# Editing a helical minibinder against a DUF3168 protein

The starting design is a 67-residue minibinder that rests two helices against a mostly helical patch of its target, a DUF3168 domain-containing protein from Sphingomonadaceae.

Target sequence: MSGADVVTGSDIIGALLRGYEPLTRFVPSDRIKAGRLGTTPLPALVITMISSVDRQTLKRGRMVRRTDRISVTVRAESHRDRKFAIRLIRLACADRTGRIAGAERVSVLTAGKGPEVDGPADSFEQAQDFKVSFDEPAF

Starting design: QSLSPAEYRARRDAIYDLANDYFDEVDEIREEAREEAGGEMSEEEREELERRLDEAYQEFLRALRAV

Co-folded model of the target and the binder:
């Protein structure tokens, strides 16, 4: 609940984004935020958990399969920057598998893009969604 | 360091050009691998593909770091 000992889909996505150097050269790591962008210099990304679902089996008890729907929102100064950032985000995260951010059996799939919209101060926004599945210790 | 608006845009354009060249190279490498395999890839073919992709990525990173 506090986040210190529990890995979330947001933690997994954050690790993938910050670990993909082409992205961090375009969007510095200190502009990749969780929850809220505020007045972060552009281009910037915000990672938001949209939903979380556990698929629990009665016979195992030790591990549950968890799927988090995570949205990564770009805020950029131009349409071109927005489009380029979305492409880098997809390259960093899509189809990743394995052990990531301490979570086991991670699987990341794209789950659609949001609309291209205007943001504050005539900025350009769009979200790329992912479904992040992983094993979580039961309890 | 502070760059003029024009200098900033030029640097950003260089990053775009490098990235697009890299994307094209990856597409070419993958297409060649598919043509050579003709079907399901052998382990040797997958290893060679991975090596070529990694080499292309490392070249891309070196170029990015010089911008």
């Amino acid at each position: 609940m506090s986040g210190a000992d529990v890995v979330t889909g947001s933690d997994i996505i954050g690790a993938l984004l910050r670990g993909y150097e082409p992205l961090t050269r375009f969007v510095p790591s200190d502009r990749i935020k969780a929850g809220r962008l505020g007045t972060t210099p552009l281009p910037a990304l915000v990672i938001t958990m949209i939903s979380s679902v556990d698929r629990q089996t009665l016979k195992r008890g030790r591990m549950v399969r968890r799927t988090d729907r995570i949205s990564v929102t770009v805020r950029a100064e131009s349409h071109r920057d927005r489009k380029f950032a979305i492409r880098l985000i997809r390259l960093a995260c899509a189809d990743r598998t394995g052990r990531i951010a301490g979570a086991e059996r991670v699987s990341v799939l794209t789950a659609g893009k949001g609309p291209e919209v205007d943001g504050p101060a005539d900025s350009f926004e769009q979200a790329q969604d992912f479904k992040v599945s992983f094993d979580e210790p039961a309890f | 360091q502070s760059l003029s608006p024009a200098e900033y845009r030029a640097r950003r354009d260089a990053i775009y050009d490098l990235a697009n060249d890299y994307f094209d190279e990856v597409d070419e490498i993958r297409e060649e691998a598919r043509e050579e395999a003709g079907g399901e890839m052998s382990e040797e073919e997958r290893e060679e593909l991975e090596r070529r992709l990694d080499e292309a990525y490392q070249e891309f990173l070196r170029a990015l770091r010089a911008v």

On the binder's first helix, Ile15, Tyr16, Ala19 and Phe23 gather around target Phe84, while Arg12 and Asp13 form salt bridges with target Asp81 and Arg80, respectively. On the second, Tyr57, Phe60, Leu61 and Leu64 surround target Pro22, and Arg65 pairs with target Glu21.

All structures and binding outcomes here are computational estimates, and none has been measured. Each variant applies its edits to the best binder so far, called the template.

1. Arg12 to Lys alters a residue that touches target Phe26 and pairs with Asp81, while Glu40 to Pro changes a loop position with no lasting target contact. The variant is a better predicted binder and becomes the template. Lys12 keeps both contacts and adds a salt bridge to target Glu77. That pairing may explain the gain, though proline could also help by stiffening the loop.

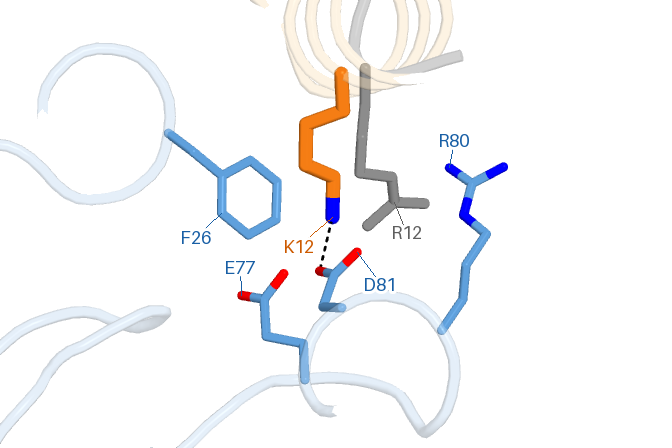
Arg12 to Lys beside target Phe26, Glu77, Arg80 and Asp81, with the old side chain gray, the new one orange and target residues blue. Only one of the repeated predictions is pictured each time, with dashes for its possible hydrogen bonds; the text follows the consensus of the predictions, so the two can differ.

2. Leu61 to Ile and Leu64 to Arg change two residues lying against target Pro22, the first also touching Glu21. The predicted loss is large, and the binder cannot be placed reliably. Putting a charge against the nonpolar proline ring seems a likelier cause than the conservative isoleucine swap.

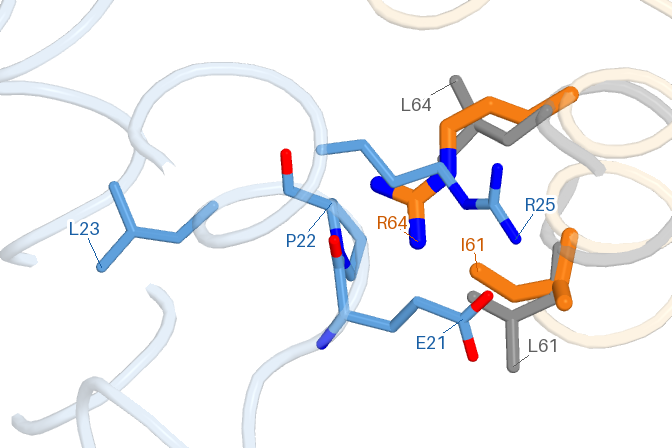
Leu61 to Ile and Leu64 to Arg, overlaid on the template's pose near target Glu21, Pro22, Leu23 and Arg25.

3. Asp13 to Glu lengthens the partner of target Arg80, and Tyr57 to Lys replaces a ring resting on target Tyr20 and Pro22. Together they are predicted to be very damaging. No dependable pose emerges, perhaps because a flexible, charged lysine cannot supply the ring's broad packing surface.

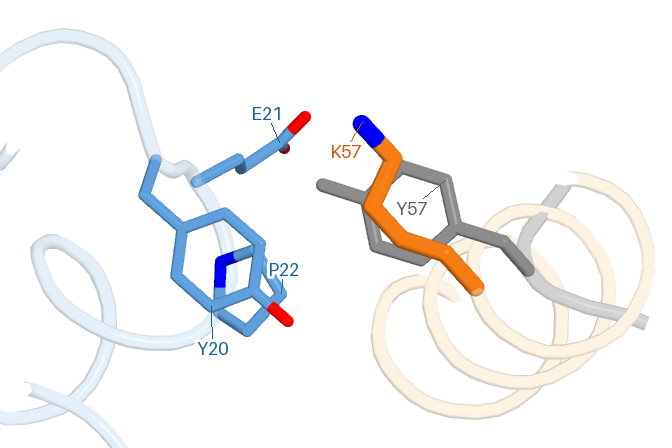
Tyr57 to Lys beside target Tyr20, Glu21 and Pro22.

4. Leu18 to Ala trims a residue with no regular target contact, while Arg65 to Glu reverses a charge that pairs with target Glu21 and touches Arg25. The predicted effect is strongly negative, leaving the binder's position uncertain. Repulsion between the new glutamate and target Glu21 is a plausible reason.

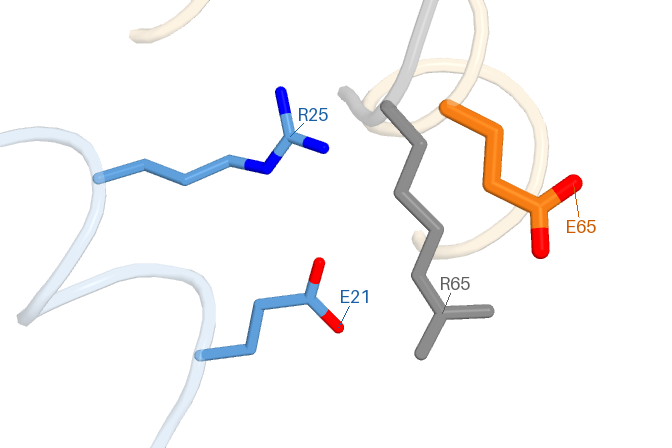
Arg65 to Glu with target Glu21 and Arg25.

5. Lys12 to Tyr removes the charge bridging target Glu77 and Asp81, and Tyr57 to Val shrinks the residue covering target Tyr20 and Pro22. This is a much poorer predicted binder, with no trustworthy placement. The edits may weaken both helices' hold at once.

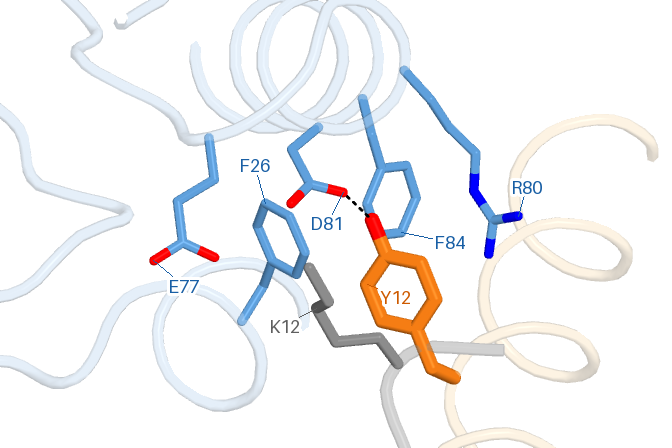
Lys12 to Tyr among target Phe26, Glu77, Arg80, Asp81 and Phe84.

6. Phe23 to Leu replaces a ring touching target Phe84, Arg87 and Leu91, and Leu61 to Asp changes a neighbor of target Glu21 and Pro22. The pair is predicted to be tolerated, and the template stays. The binder sits differently, however: Leu23 meets target Pro22, Arg25, Phe26 and Phe84, while Asp61 forms a salt bridge with target Arg87. The result therefore says little about either edit in the original pose.

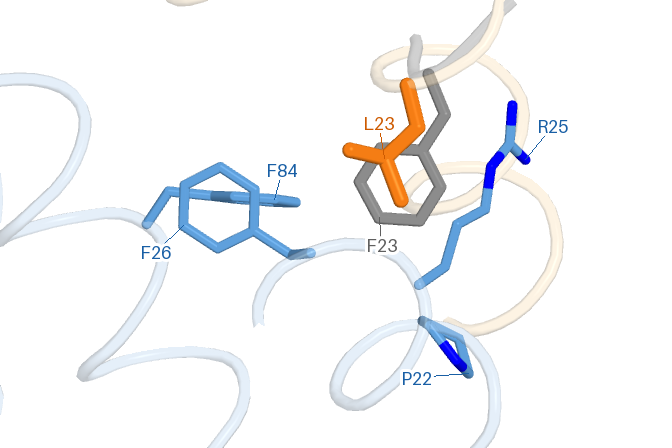
Phe23 to Leu near target Pro22, Arg25, Phe26 and Phe84, with the old binder overlaid on the new pose.

7. Lys12 to Leu and Arg65 to Glu replace the partners of target Glu77, Asp81 and Glu21, while Pro40 to Glu restores the original loop residue. The combination is predicted to impair binding severely. No pose is reliable, probably because salt bridges are sacrificed on both helices.

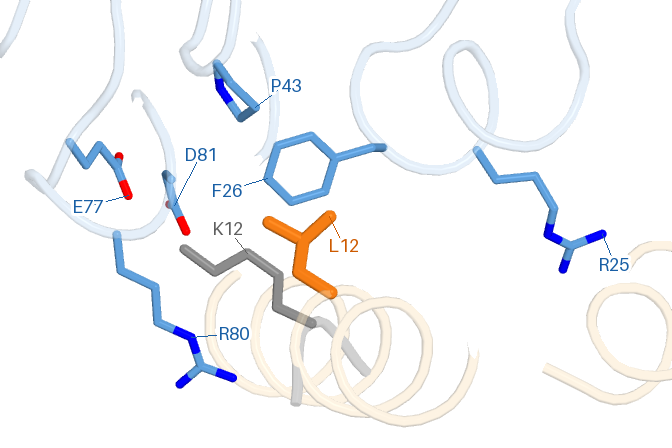
Lys12 to Leu with nearby target residues, including Phe26, Glu77 and Asp81.

8. Lys12 to Asp reverses the charge facing target Glu77 and Asp81, and Phe60 to Val removes a ring touching target Pro22. A large predicted loss follows, without a convincing arrangement of the two proteins. An acid facing other acids is likely unfavorable, and reduced packing may add to the cost.

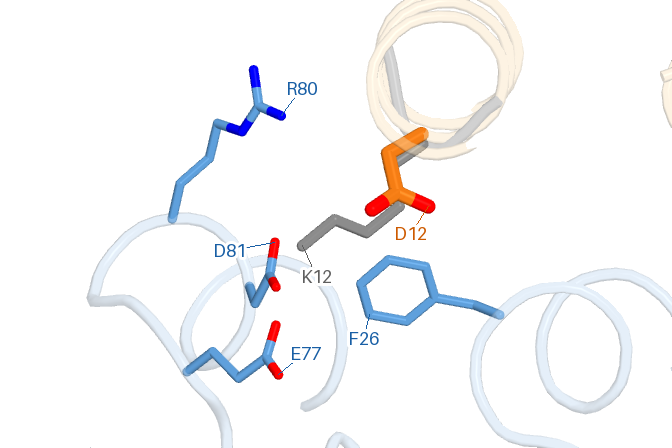
Lys12 to Asp, overlaid on the template's pose beside target Phe26, Glu77, Arg80 and Asp81.

9. Arg11 to Phe removes a positive charge near target Arg25, while Phe23 to Ser takes the ring away from target Phe84, Arg87 and Leu91. The variant is a far poorer predicted binder, and its placement is unclear. Lost nonpolar packing may outweigh any relief from charge repulsion.

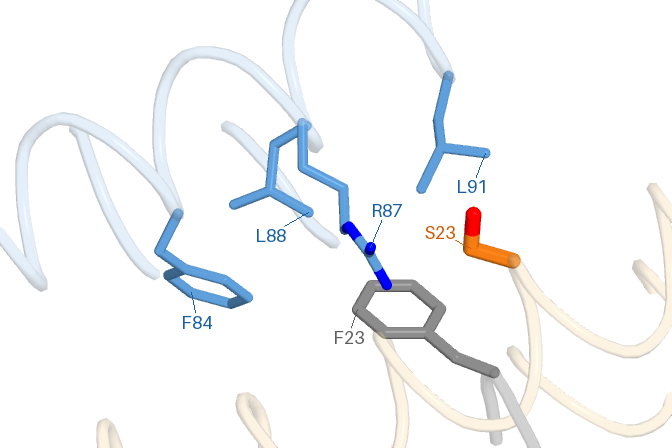
Phe23 to Ser facing target Phe84, Arg87, Leu88 and Leu91.

10. Arg9 to Tyr and Pro40 to Glu change positions without persistent target contacts, and Phe60 to Thr changes one that leans on target Pro22. These edits are predicted to be highly damaging, with no clear docking position. Small, polar threonine is the natural suspect, since it would cover the proline less well.

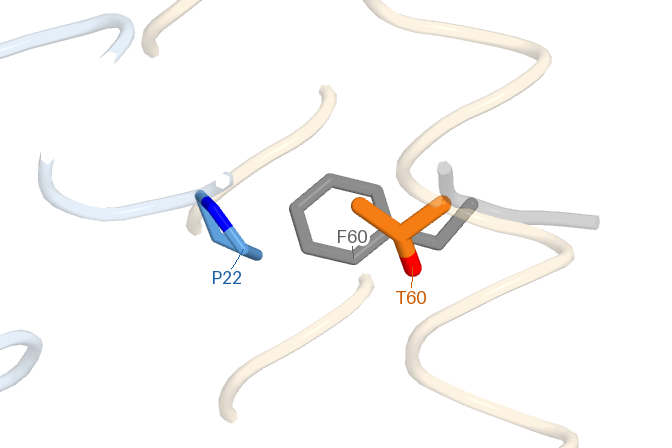
Phe60 to Thr next to target Pro22.

11. Phe23 to Asp alters the contact with target Phe84, Arg87 and Leu91, while Tyr57 to Phe and Leu64 to Trp alter two neighbors of target Pro22. The predicted effect is negative, and the binder shifts. Asp23 has no lasting contact, Phe57 moves to target Arg87 and Leu91, and binder Phe60 moves to target Phe84. Trp64 lies against target Pro22, Arg25 and Phe26 and makes hydrogen bonds there. These new contacts apparently cannot offset losses that include Phe23's packing and Asp13's bridge to target Arg80.

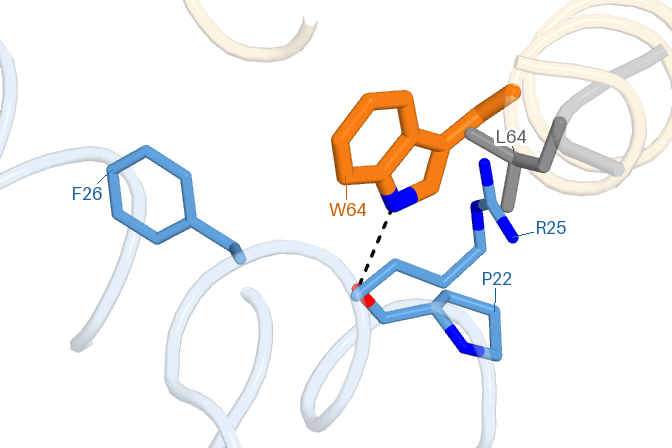
Leu64 to Trp beside target Pro22, Arg25 and Phe26.

12. Ile15 to Asn changes a residue touching target Arg25 and Phe84, and Arg65 to Lys changes the partner of target Glu21. The pair is predicted to impair binding sharply and yields no dependable pose. Because lysine keeps the charge, polar asparagine beside target Phe84 seems the likelier problem, though neither edit is tested alone.

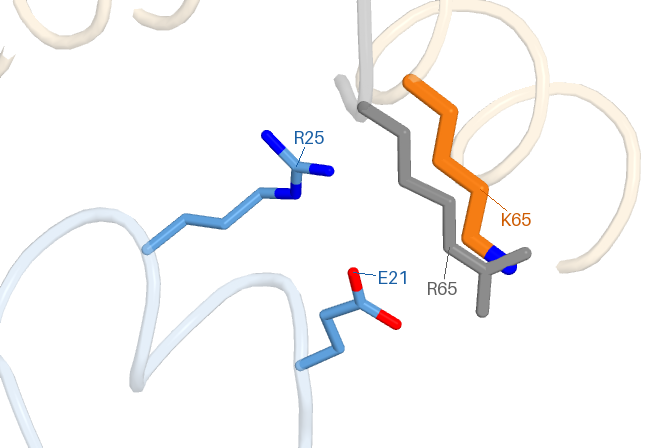
Arg65 to Lys with target Glu21 and Arg25.

13. Arg9 to Tyr and Glu25 to Lys change binder residues with no regular target contact, while Ala19 to Gly removes a methyl group touching target Phe84. Predicted binding is essentially unchanged, so the template stays. Tyr9 only grazes target Glu77, as Gly19 does target Phe84. New contacts elsewhere, including a salt bridge from binder Asp27 to target Arg87, may compensate for the missing methyl.

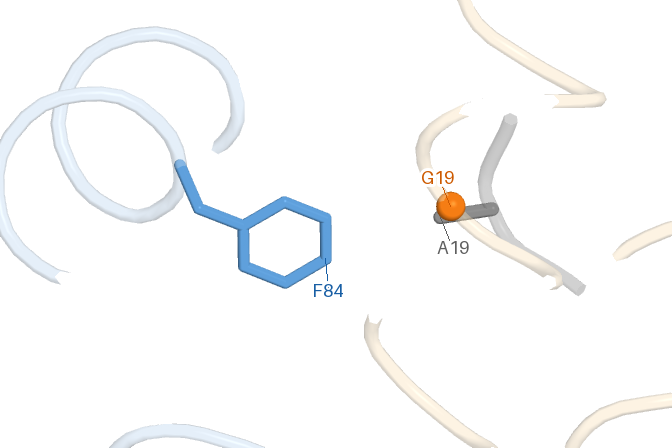
Ala19 to Gly opposite target Phe84.

14. Asp13 to Tyr removes the acid paired with target Arg80, and Tyr57 to Leu replaces the ring on target Tyr20 and Pro22. The result is a large predicted loss, with the binder's placement unresolved. The missing salt bridge, a poorer fit by leucine, or both could be responsible.

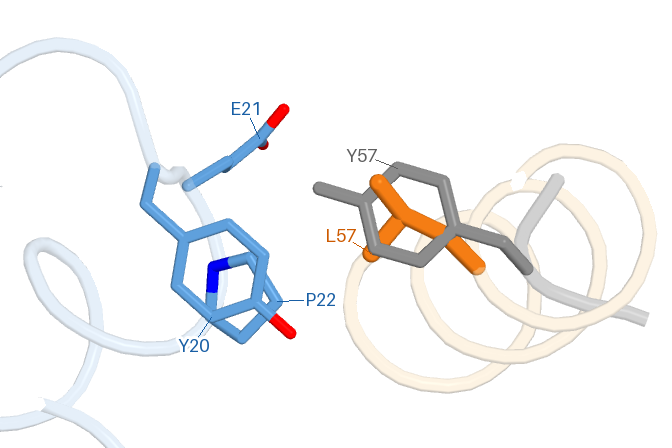
Tyr57 to Leu beside target Tyr20, Glu21 and Pro22.

15. Gln1 to Ser and Ala6 to Glu change the binder's N-terminal end, where neither residue consistently touches the target. They are predicted to be advantageous, and both enter the template. Neither new residue makes a lasting contact either, so the contacts do not explain the gain.

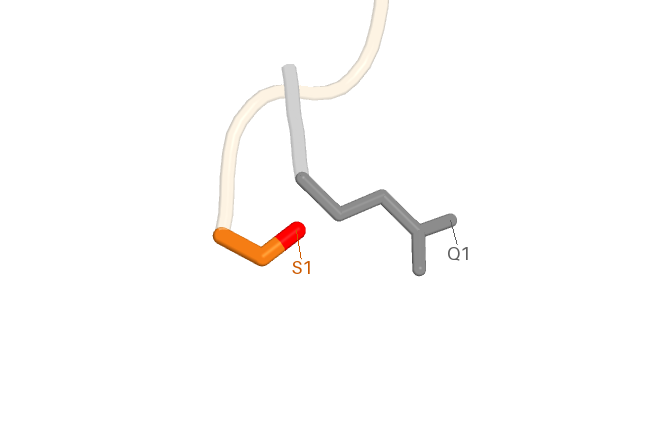
Gln1 to Ser, with the old binder overlaid on the new pose and no target residue close enough to draw.

16. Tyr8 to Trp replaces a residue that hydrogen-bonds to the backbone of target Phe26 and touches Arg31 and Pro43. Alongside it, Tyr16 to Val shrinks a side chain on target Arg80 and Phe84, and Leu61 to Val shortens one on target Glu21 and Pro22. The set is predicted to improve binding and is carried forward. Trp8 now rests on target Pro28, Val16 keeps both contacts, and Val61 retains only target Glu21. Tryptophan against proline is often favorable, but no single edit can take the credit.

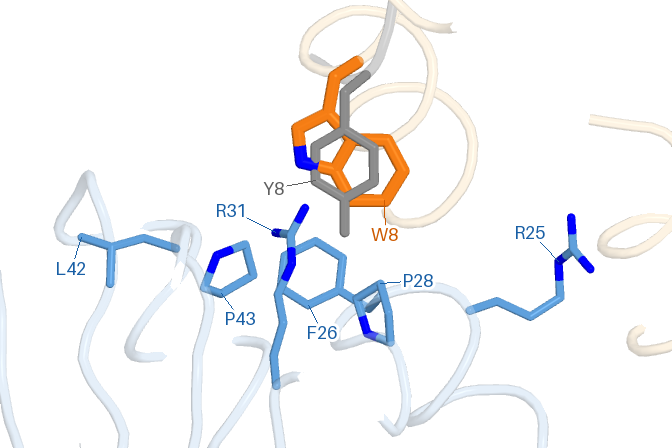
Tyr8 to Trp near target Arg25, Phe26, Pro28, Arg31, Leu42 and Pro43.

Variant 16 is the best design overall, a far better predicted binder than the start, with a confidently modelled interface. It combines the edits from variants 1, 15 and 16.

Final design: SSLSPEEWRARKDAIVDLANDYFDEVDEIREEAREEAGGPMSEEEREELERRLDEAYQEFVRALRAV

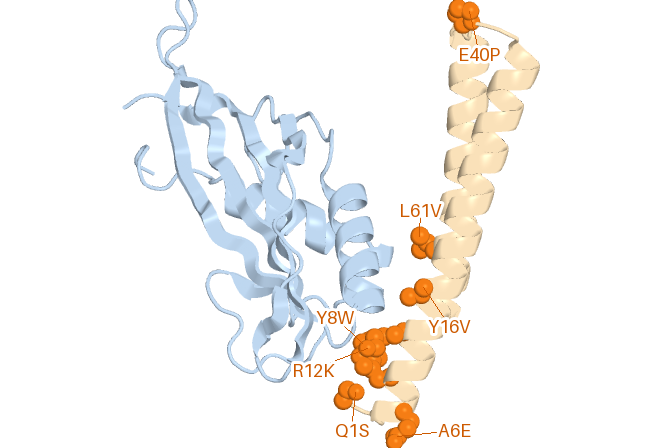
The final complex, with the target pale blue, the binder pale orange and side chains that differ from the start as orange spheres.

Against this target, the predictions favor two nonpolar clusters flanked by complementary charges, although the edits always came in groups, so each position's preference is an inference. Binder Ile15, Val16, Ala19 and Phe23 cover target Phe84, while binder Tyr57, Phe60 and Leu64 enclose target Pro22. Around them, the favored binder has Lys12 for target Glu77 and Asp81, Asp13 for target Arg80, and Arg65 for target Glu21. Binder positions 16 and 61 accept valine, at least when Trp8 rests on target Pro28.

The predictions argue against small or polar residues at binder positions 15, 23 and 60, losing the aromatic ring at 57, placing a charge at 64, and removing or reversing the charges at 12, 13 and 65.